Interviewer: The target is a bacterial translation elongation factor-like protein: MFSEGVRSDQVVGEITHFFPRIQVVVVKMLKGSMRMGDRVRIKGKTTDFTQPVRSMQIESVDVKVVRKGQIIGLKVEQEARVGDKVYKLP

The starting nanobody, numbered sequentially along its chain, is: QVQLVESGGGLVQPGGRLRLSCAASGFTSDNIVMQWYRQSPGTERELVAAINLSLDITDYGDSVKGRFTISRDNAKTTVYLEMNSLKPEDTATYYCSASVDKREYWGRGTQVTVSS

Predicted starting complex, target first:
């Protein structure tokens, strides 16, 4: 039985790299969109946490919304690993 | 085929400077993080610096922050490591690596020796 209620149709992106000193992940946006202030869940085999979107960058420029097909930098509050998924929460 | 070729290593006096280069080719994606690692005999490889070529996001190891600078050319085919205020402790083999999406590739390394 699924206790979390998280489904694959809530996945917006996948983590492809983590910069530990500055606490930034590189996210490949797979579908949908993500905007400043959204709550997201970052989840993988050894990772599971939620946070608000507080800082995002595309090509060294701060952005307020990101969409499918973009490669972005996302500031994270905890460690994440390559392959972890990013879920947009209601 | 991804290829990474380091150059610019050598012998330098303490307090000196060196610039390492990593020429890269064969990438099939623009989601590329280029990295410099270093290793002395008997130790594990240590991250020195990293740059995402699309985002220009950079990160540094604690022991080199403020002394080393990672950068890239406009064509995004060469990544540089400017090493200033070199110390004997910086003596190591320096490796260029690339993370292309989720795959990692490594160069052969270039020796940097800081000695009187």
């Amino acid at each position: 039985m699924f206790s979390e209620g998280v489904r694959s149709d809530q996945v917006v992106g996948e983590i492809t790299h983590f910069f530990p000193r500055i606490q930034v992940v590189v996210v490949k946006m797979l579908k949908g969109s993500m905007r400043m202030g959204d709550r997201v869940r970052i989840k993988g085999k050894t990772t599971d946490f939620t946070q608000p979107v507080r800082s995002m960058q595309i090509e060294s420029v701060d952005v307020k919304v990101v969409r499918k097909g973009q490669i972005i930098g996302l500031k994270v509050e905890q460690e994440a690993r390559v392959g972890d998924k990013v879920y947009k929460l209601p | 085929q991804v290829q990474l070729v380091e150059s610019g290593g050598g012998l330098v006096q303490p307090g000196g400077r060196l610039r390492l280069s990593c020429a890269a080719s064969g990438f099939t994606s623009d989601n590329i993080v280029m990295q410099w690692y270093r290793q002395s005999p008997g130790t594990e490889r240590e991250l020195v610096a990293a740059i995402n070529l699309s985002l220009d996001i950079t990160d540094y190891g604690d022991s080199v922050k403020g002394r080393f600078t990672i950068s890239r050319d406009n064509a995004k085919t060469t990544v540089y490591l400017e090493m200033n205020s070199l110390k004997p402790e910086d003596t190591a083999t320096y490796y260029c690596s690339a993370s292309v999406d989720k795959r990692e590739y490594w160069g052969r390394g270039t020796q940097v020796t800081v000695s009187s």

Designer: All structures and binding outcomes here are computed predictions, not measurements.

Interviewer: The first variant combines D30→F and A50→M. Binder D30 grazes target I71, and A50 rests on target F19. Does the pair strengthen or weaken the complex?

Designer: It is predicted to weaken it, and no reliable pose emerges. Either larger side chain might crowd the interface.

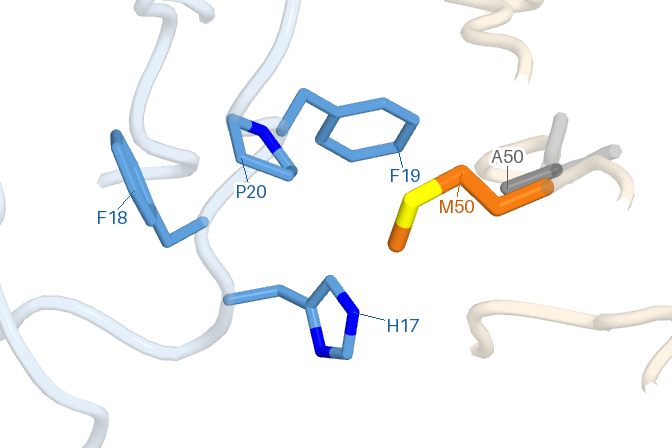
A50→M near target H17, F18, F19 and P20, with the old side chain gray, the new one orange and target residues blue. In every panel, a dashed line is a polar contact in that particular model; the discussion ignores those that don't recur across predictions.

Interviewer: In CDR1, N31 hydrogen-bonds to target T16 and lies against target I71. How would N31→Q change the interaction?

Designer: It would be expected to weaken it. The binder's placement becomes uncertain, but the extra methylene may push the amide past its partner.

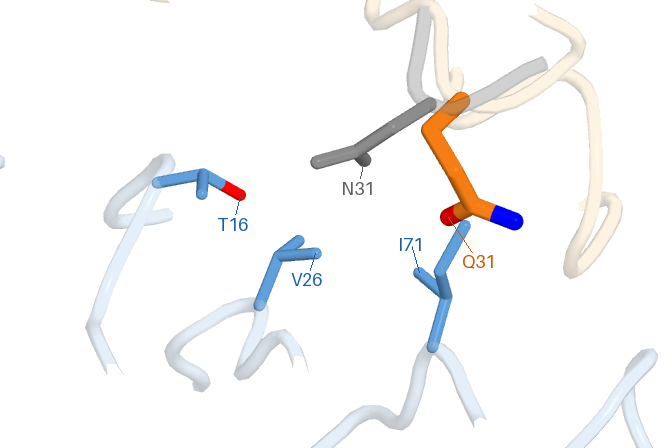
N31→Q overlaid on the earlier pose, beside target T16, V26 and I71.

Interviewer: S99 in CDR3 brushes target T16 and H17. How would you characterise the impact of S99→T on the bound state?

Designer: The modelled bound state is essentially unaltered. Threonine only skims T16, so its methyl seems to add little. Serine stays.

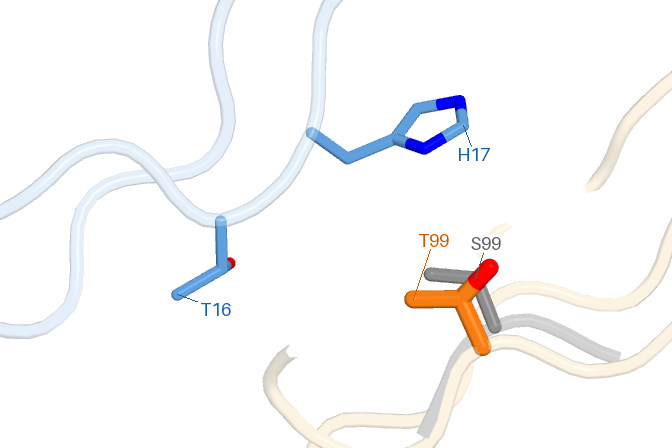
S99→T beside target T16 and H17.

Interviewer: Binder D101 forms a salt bridge with target K28. Does D101→N strengthen or weaken the complex?

Designer: It weakens the predicted complex, leaving no dependable pose. Asparagine is similar in size but neutral, which suggests the charge helps here.

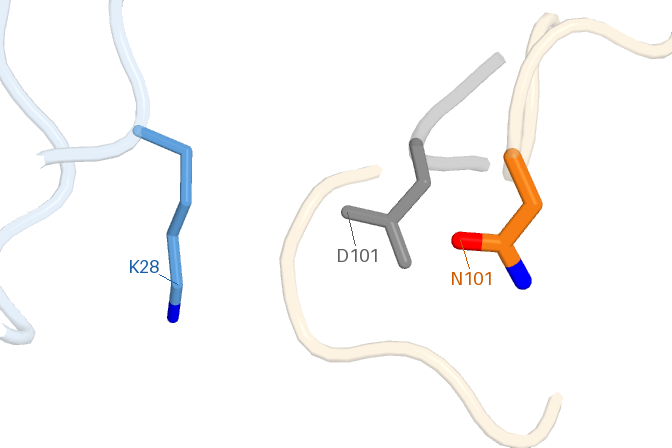
D101→N beside target K28.

Interviewer: How would N31→D with D101→E change the interaction? The original residues contact target T16 and I71, and target K28, respectively.

Designer: They would weaken it, by prediction, and the binding geometry is unresolved. Glutamate keeps the charge but may be too long, though neither mutation can be singled out.

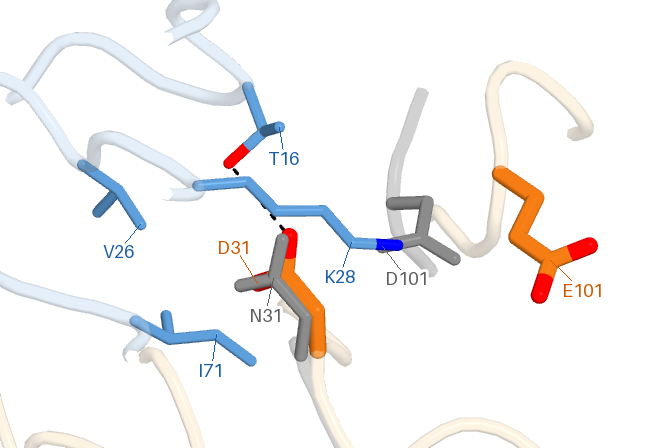
N31→D and D101→E with target T16, V26, K28 and I71.

Interviewer: In CDR2, L55 nestles against target V26, I58 and I72, and its backbone hydrogen-bonds to target S60, which binder D56 just reaches. What do L55→F and D56→N do to the bound state?

Designer: The computed bound state is destabilised, with no clear pose. The ring may fit poorly, or the lost charge may matter.

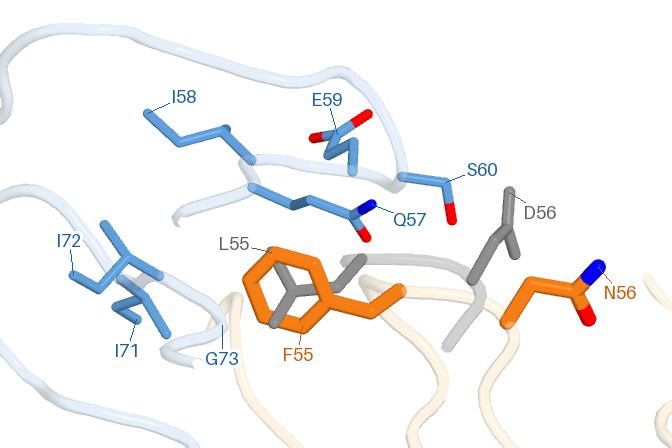
L55→F and D56→N near target I58, S60 and I72.

Interviewer: Binder K102 lies against target E14, T16 and V82, forming a salt bridge with E14. Does K102→T strengthen or weaken the complex?

Designer: It does neither appreciably in the prediction. Threonine keeps only V82, while binder L55 gains target I71. The salt bridge seems dispensable, but the starting design remains the running best.

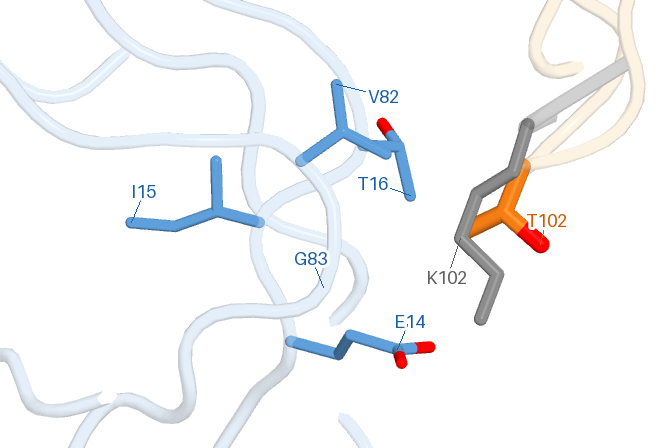
K102→T near target E14, T16 and V82.

Interviewer: Binder V33 sits against target H17 and F19, and S54 grazes target E59. How would V33→R with S54→L change the interaction?

Designer: They would be expected to strengthen it, and both enter the running best. R33 keeps valine's contacts and hydrogen-bonds to the backbone of target F18, while L54 meets target I71. Binder N52 and the S99 backbone gain hydrogen bonds to H17. Binder L55 picks up I71 but loses target I58 and its bonds to target S60. Added polar contacts or better hydrophobic cover could explain the gain, so neither mutation gets sole credit.

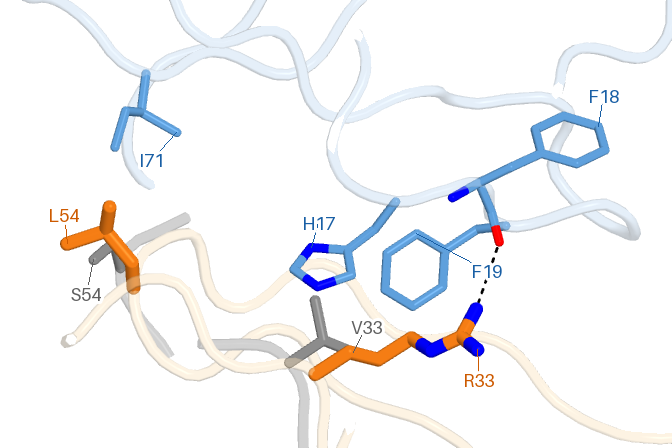
V33→R and S54→L with target H17, F18, F19 and I71.

Interviewer: Binder I32 has only a glancing contact with target H17. How would you characterise the impact of I32→Y?

Designer: The modelled bound state is greatly destabilised, with no trustworthy pose. That faint contact doesn't explain it; perhaps isoleucine helps shape CDR1.

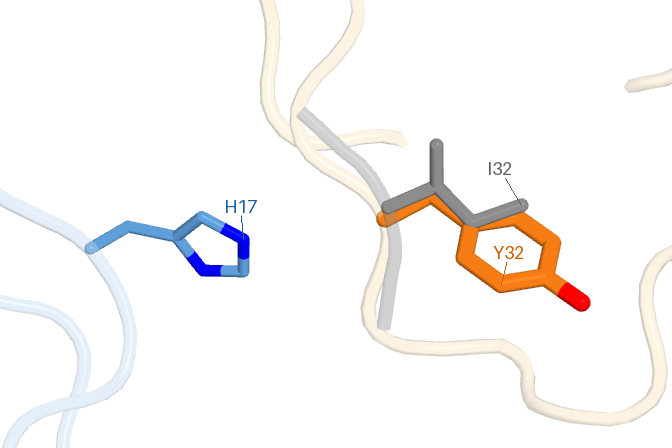
I32→Y beside target H17.

Interviewer: Binder A50 touches target F19, and L55 now covers target V26, I71 and I72. Do A50→Q and L55→D strengthen or weaken the complex?

Designer: They are predicted to weaken it severely, and the pose is uncertain. Burying a carboxylate among hydrophobic side chains is probably costly, and glutamine may also crowd F19.

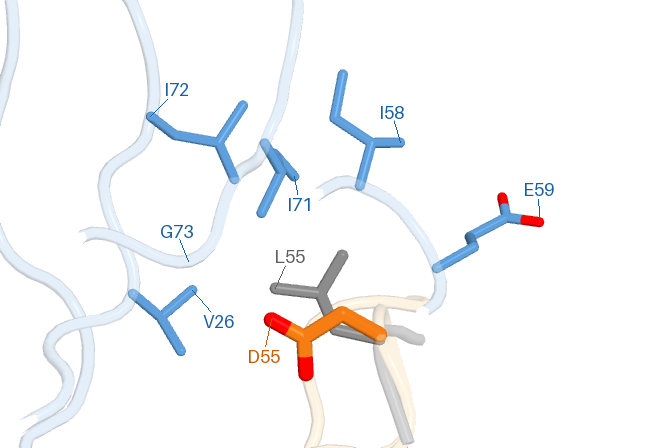
L55→D overlaid on the earlier pose, near target V26, I58, I71 and I72.

Interviewer: Binder L54 leans on target I71. How would L54→F change the interaction?

Designer: It would weaken the computed interaction. No convincing pose appears, but a flat, rigid ring may match I71 less well than branched leucine does.

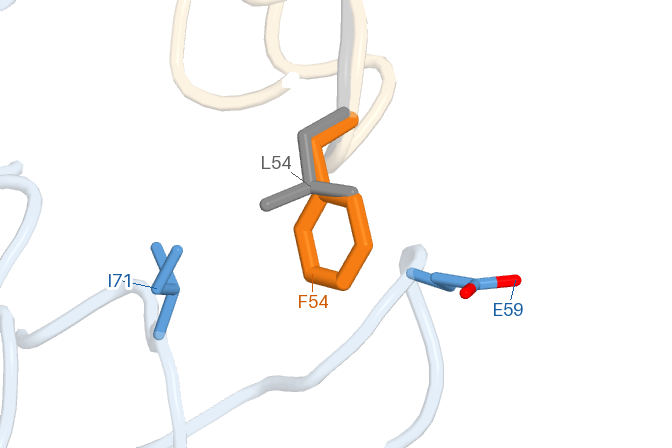
L54→F near target E59 and I71.

Interviewer: And what does L54→Y, at that same I71 contact, do to the bound state?

Designer: The predicted bound state is destabilised. Tyrosine still reaches I71, so the contacts don't explain the loss. Both aromatic results suggest a preference for leucine's shape.

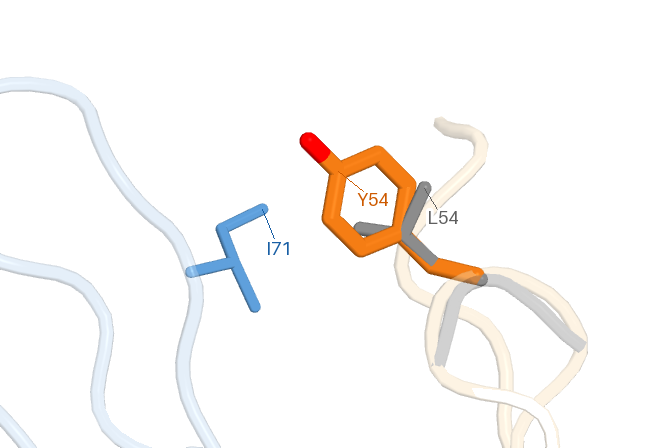
L54→Y beside target I71.

Interviewer: Binder D59 touches target F19, R21 and I22 and hydrogen-bonds to the R21 backbone. Does D59→I strengthen or weaken the complex?

Designer: It weakens the modelled complex greatly, leaving the placement in doubt. Isoleucine's side chain cannot accept that hydrogen bond, which is a likely cause.

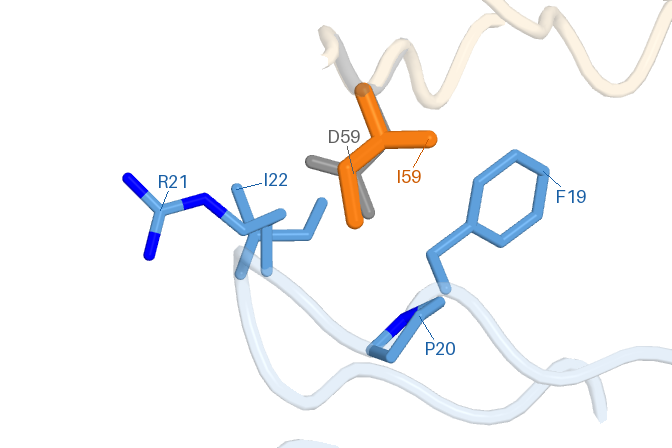
D59→I overlaid on the earlier pose, near target F19, P20, R21 and I22.

Interviewer: Binder N31 still bonds to target T16 and touches target I71. How would N31→D alone change the interaction?

Designer: It would strengthen it, by prediction, and it joins the running best. D31 keeps both contacts and adds side-chain and backbone hydrogen bonds to target H17, while binder N52 and S99 lose theirs. A carboxylate of asparagine's length plausibly makes a better acceptor here. The earlier loss with this mutation may therefore reflect D101→E or the different background.

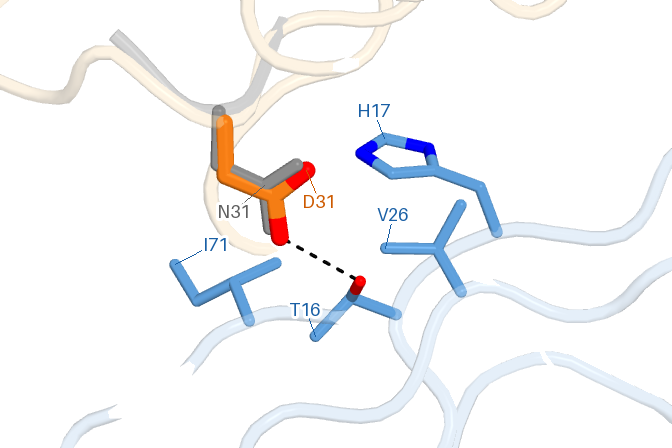
N31→D with target T16, H17, V26 and I71.

Interviewer: Binder N52 now just rests on target F19. How would you characterise the impact of N52→H?

Designer: The computed bound state is greatly stabilised, making this the running best. Histidine contacts target H17, F19 and V26, so its ring probably fills space that asparagine leaves open.

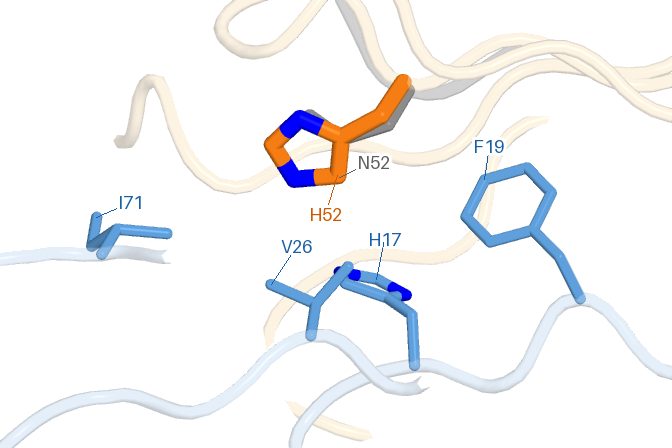
N52→H with target H17, F19, V26 and I71.

Interviewer: Does D59→W strengthen or weaken the complex? The aspartate still meets target F19, R21 and I22, with its bond to the R21 backbone.

Designer: It is predicted to weaken it sharply, with no reliable pose. Tryptophan lacks the acceptor oxygens and is probably too bulky beside this target loop.

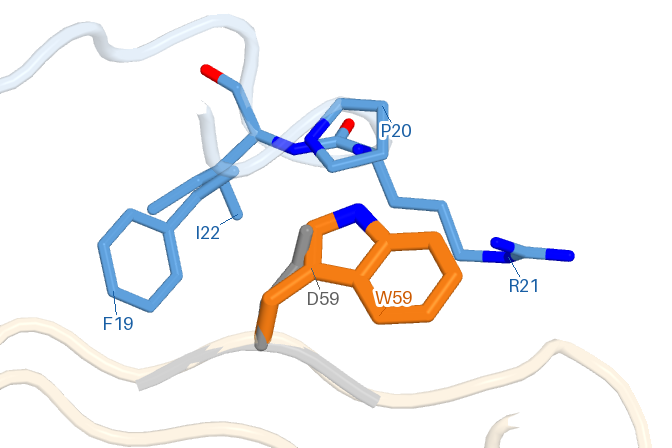
D59→W overlaid on the earlier pose, near target F19, P20, R21 and I22.

Interviewer: How would A50→L with D59→T change the interaction, given that both original residues touch target F19 and D59 also holds that loop?

Designer: They would be expected to weaken it greatly, and the geometry is again unresolved. Threonine's hydroxyl may be a poor substitute for the carboxylate, leucine may crowd F19, or both.

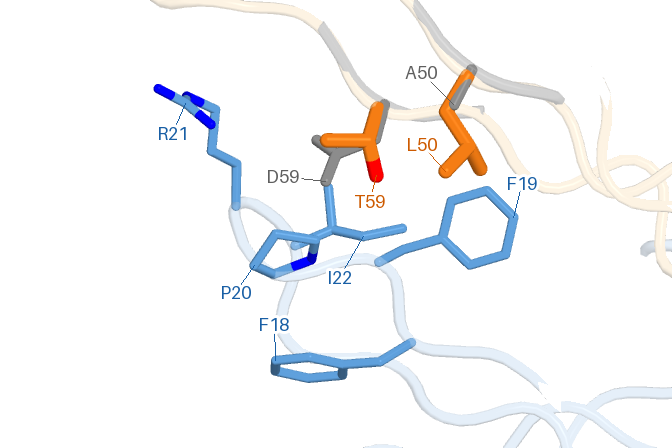
A50→L and D59→T overlaid on the earlier pose, near target F19, R21 and I22.

Interviewer: Which design is best overall?

Designer: The one carrying V33→R, S54→L, N31→D and N52→H. Its predicted binding is far better than the starting design's, and its interface is confidently modelled: QVQLVESGGGLVQPGGRLRLSCAASGFTSDDIRMQWYRQSPGTERELVAAIHLLLDITDYGDSVKGRFTISRDNAKTTVYLEMNSLKPEDTATYYCSASVDKREYWGRGTQVTVSS

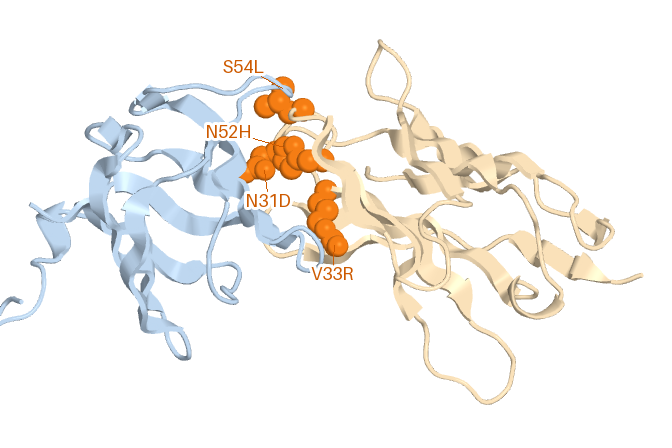
The final complex, with the target pale blue, the binder pale orange and the mutated side chains as orange spheres.

Interviewer: What does this target want from a binder?

Designer: The predictions favor close cover of the target's strand surface by CDR1 and CDR2. Binder H52 and R33 both lie against target H17 and F19, with histidine giving the largest gain. R33's hydrogen bond to target F18 is absent from the final model, so its role may be mainly packing. Leucines at binder positions 54 and 55 cover target I71, and L55 also reaches target V26, I58 and I72, with its backbone bonds to target S60 restored.

They also favor short hydrogen-bond acceptors: binder D31 for target T16 and H17, and D59 for the backbone of target R21. In CDR3, positions 99 and 102 tolerate threonine, while D101 seems worth keeping, although the final model lacks its salt bridge.

The predictions disfavor replacing binder D59, lengthening position 31, and putting aromatics at 32 or 54. They also lean against enlarging A50 or replacing L55, though that evidence comes only from paired mutations.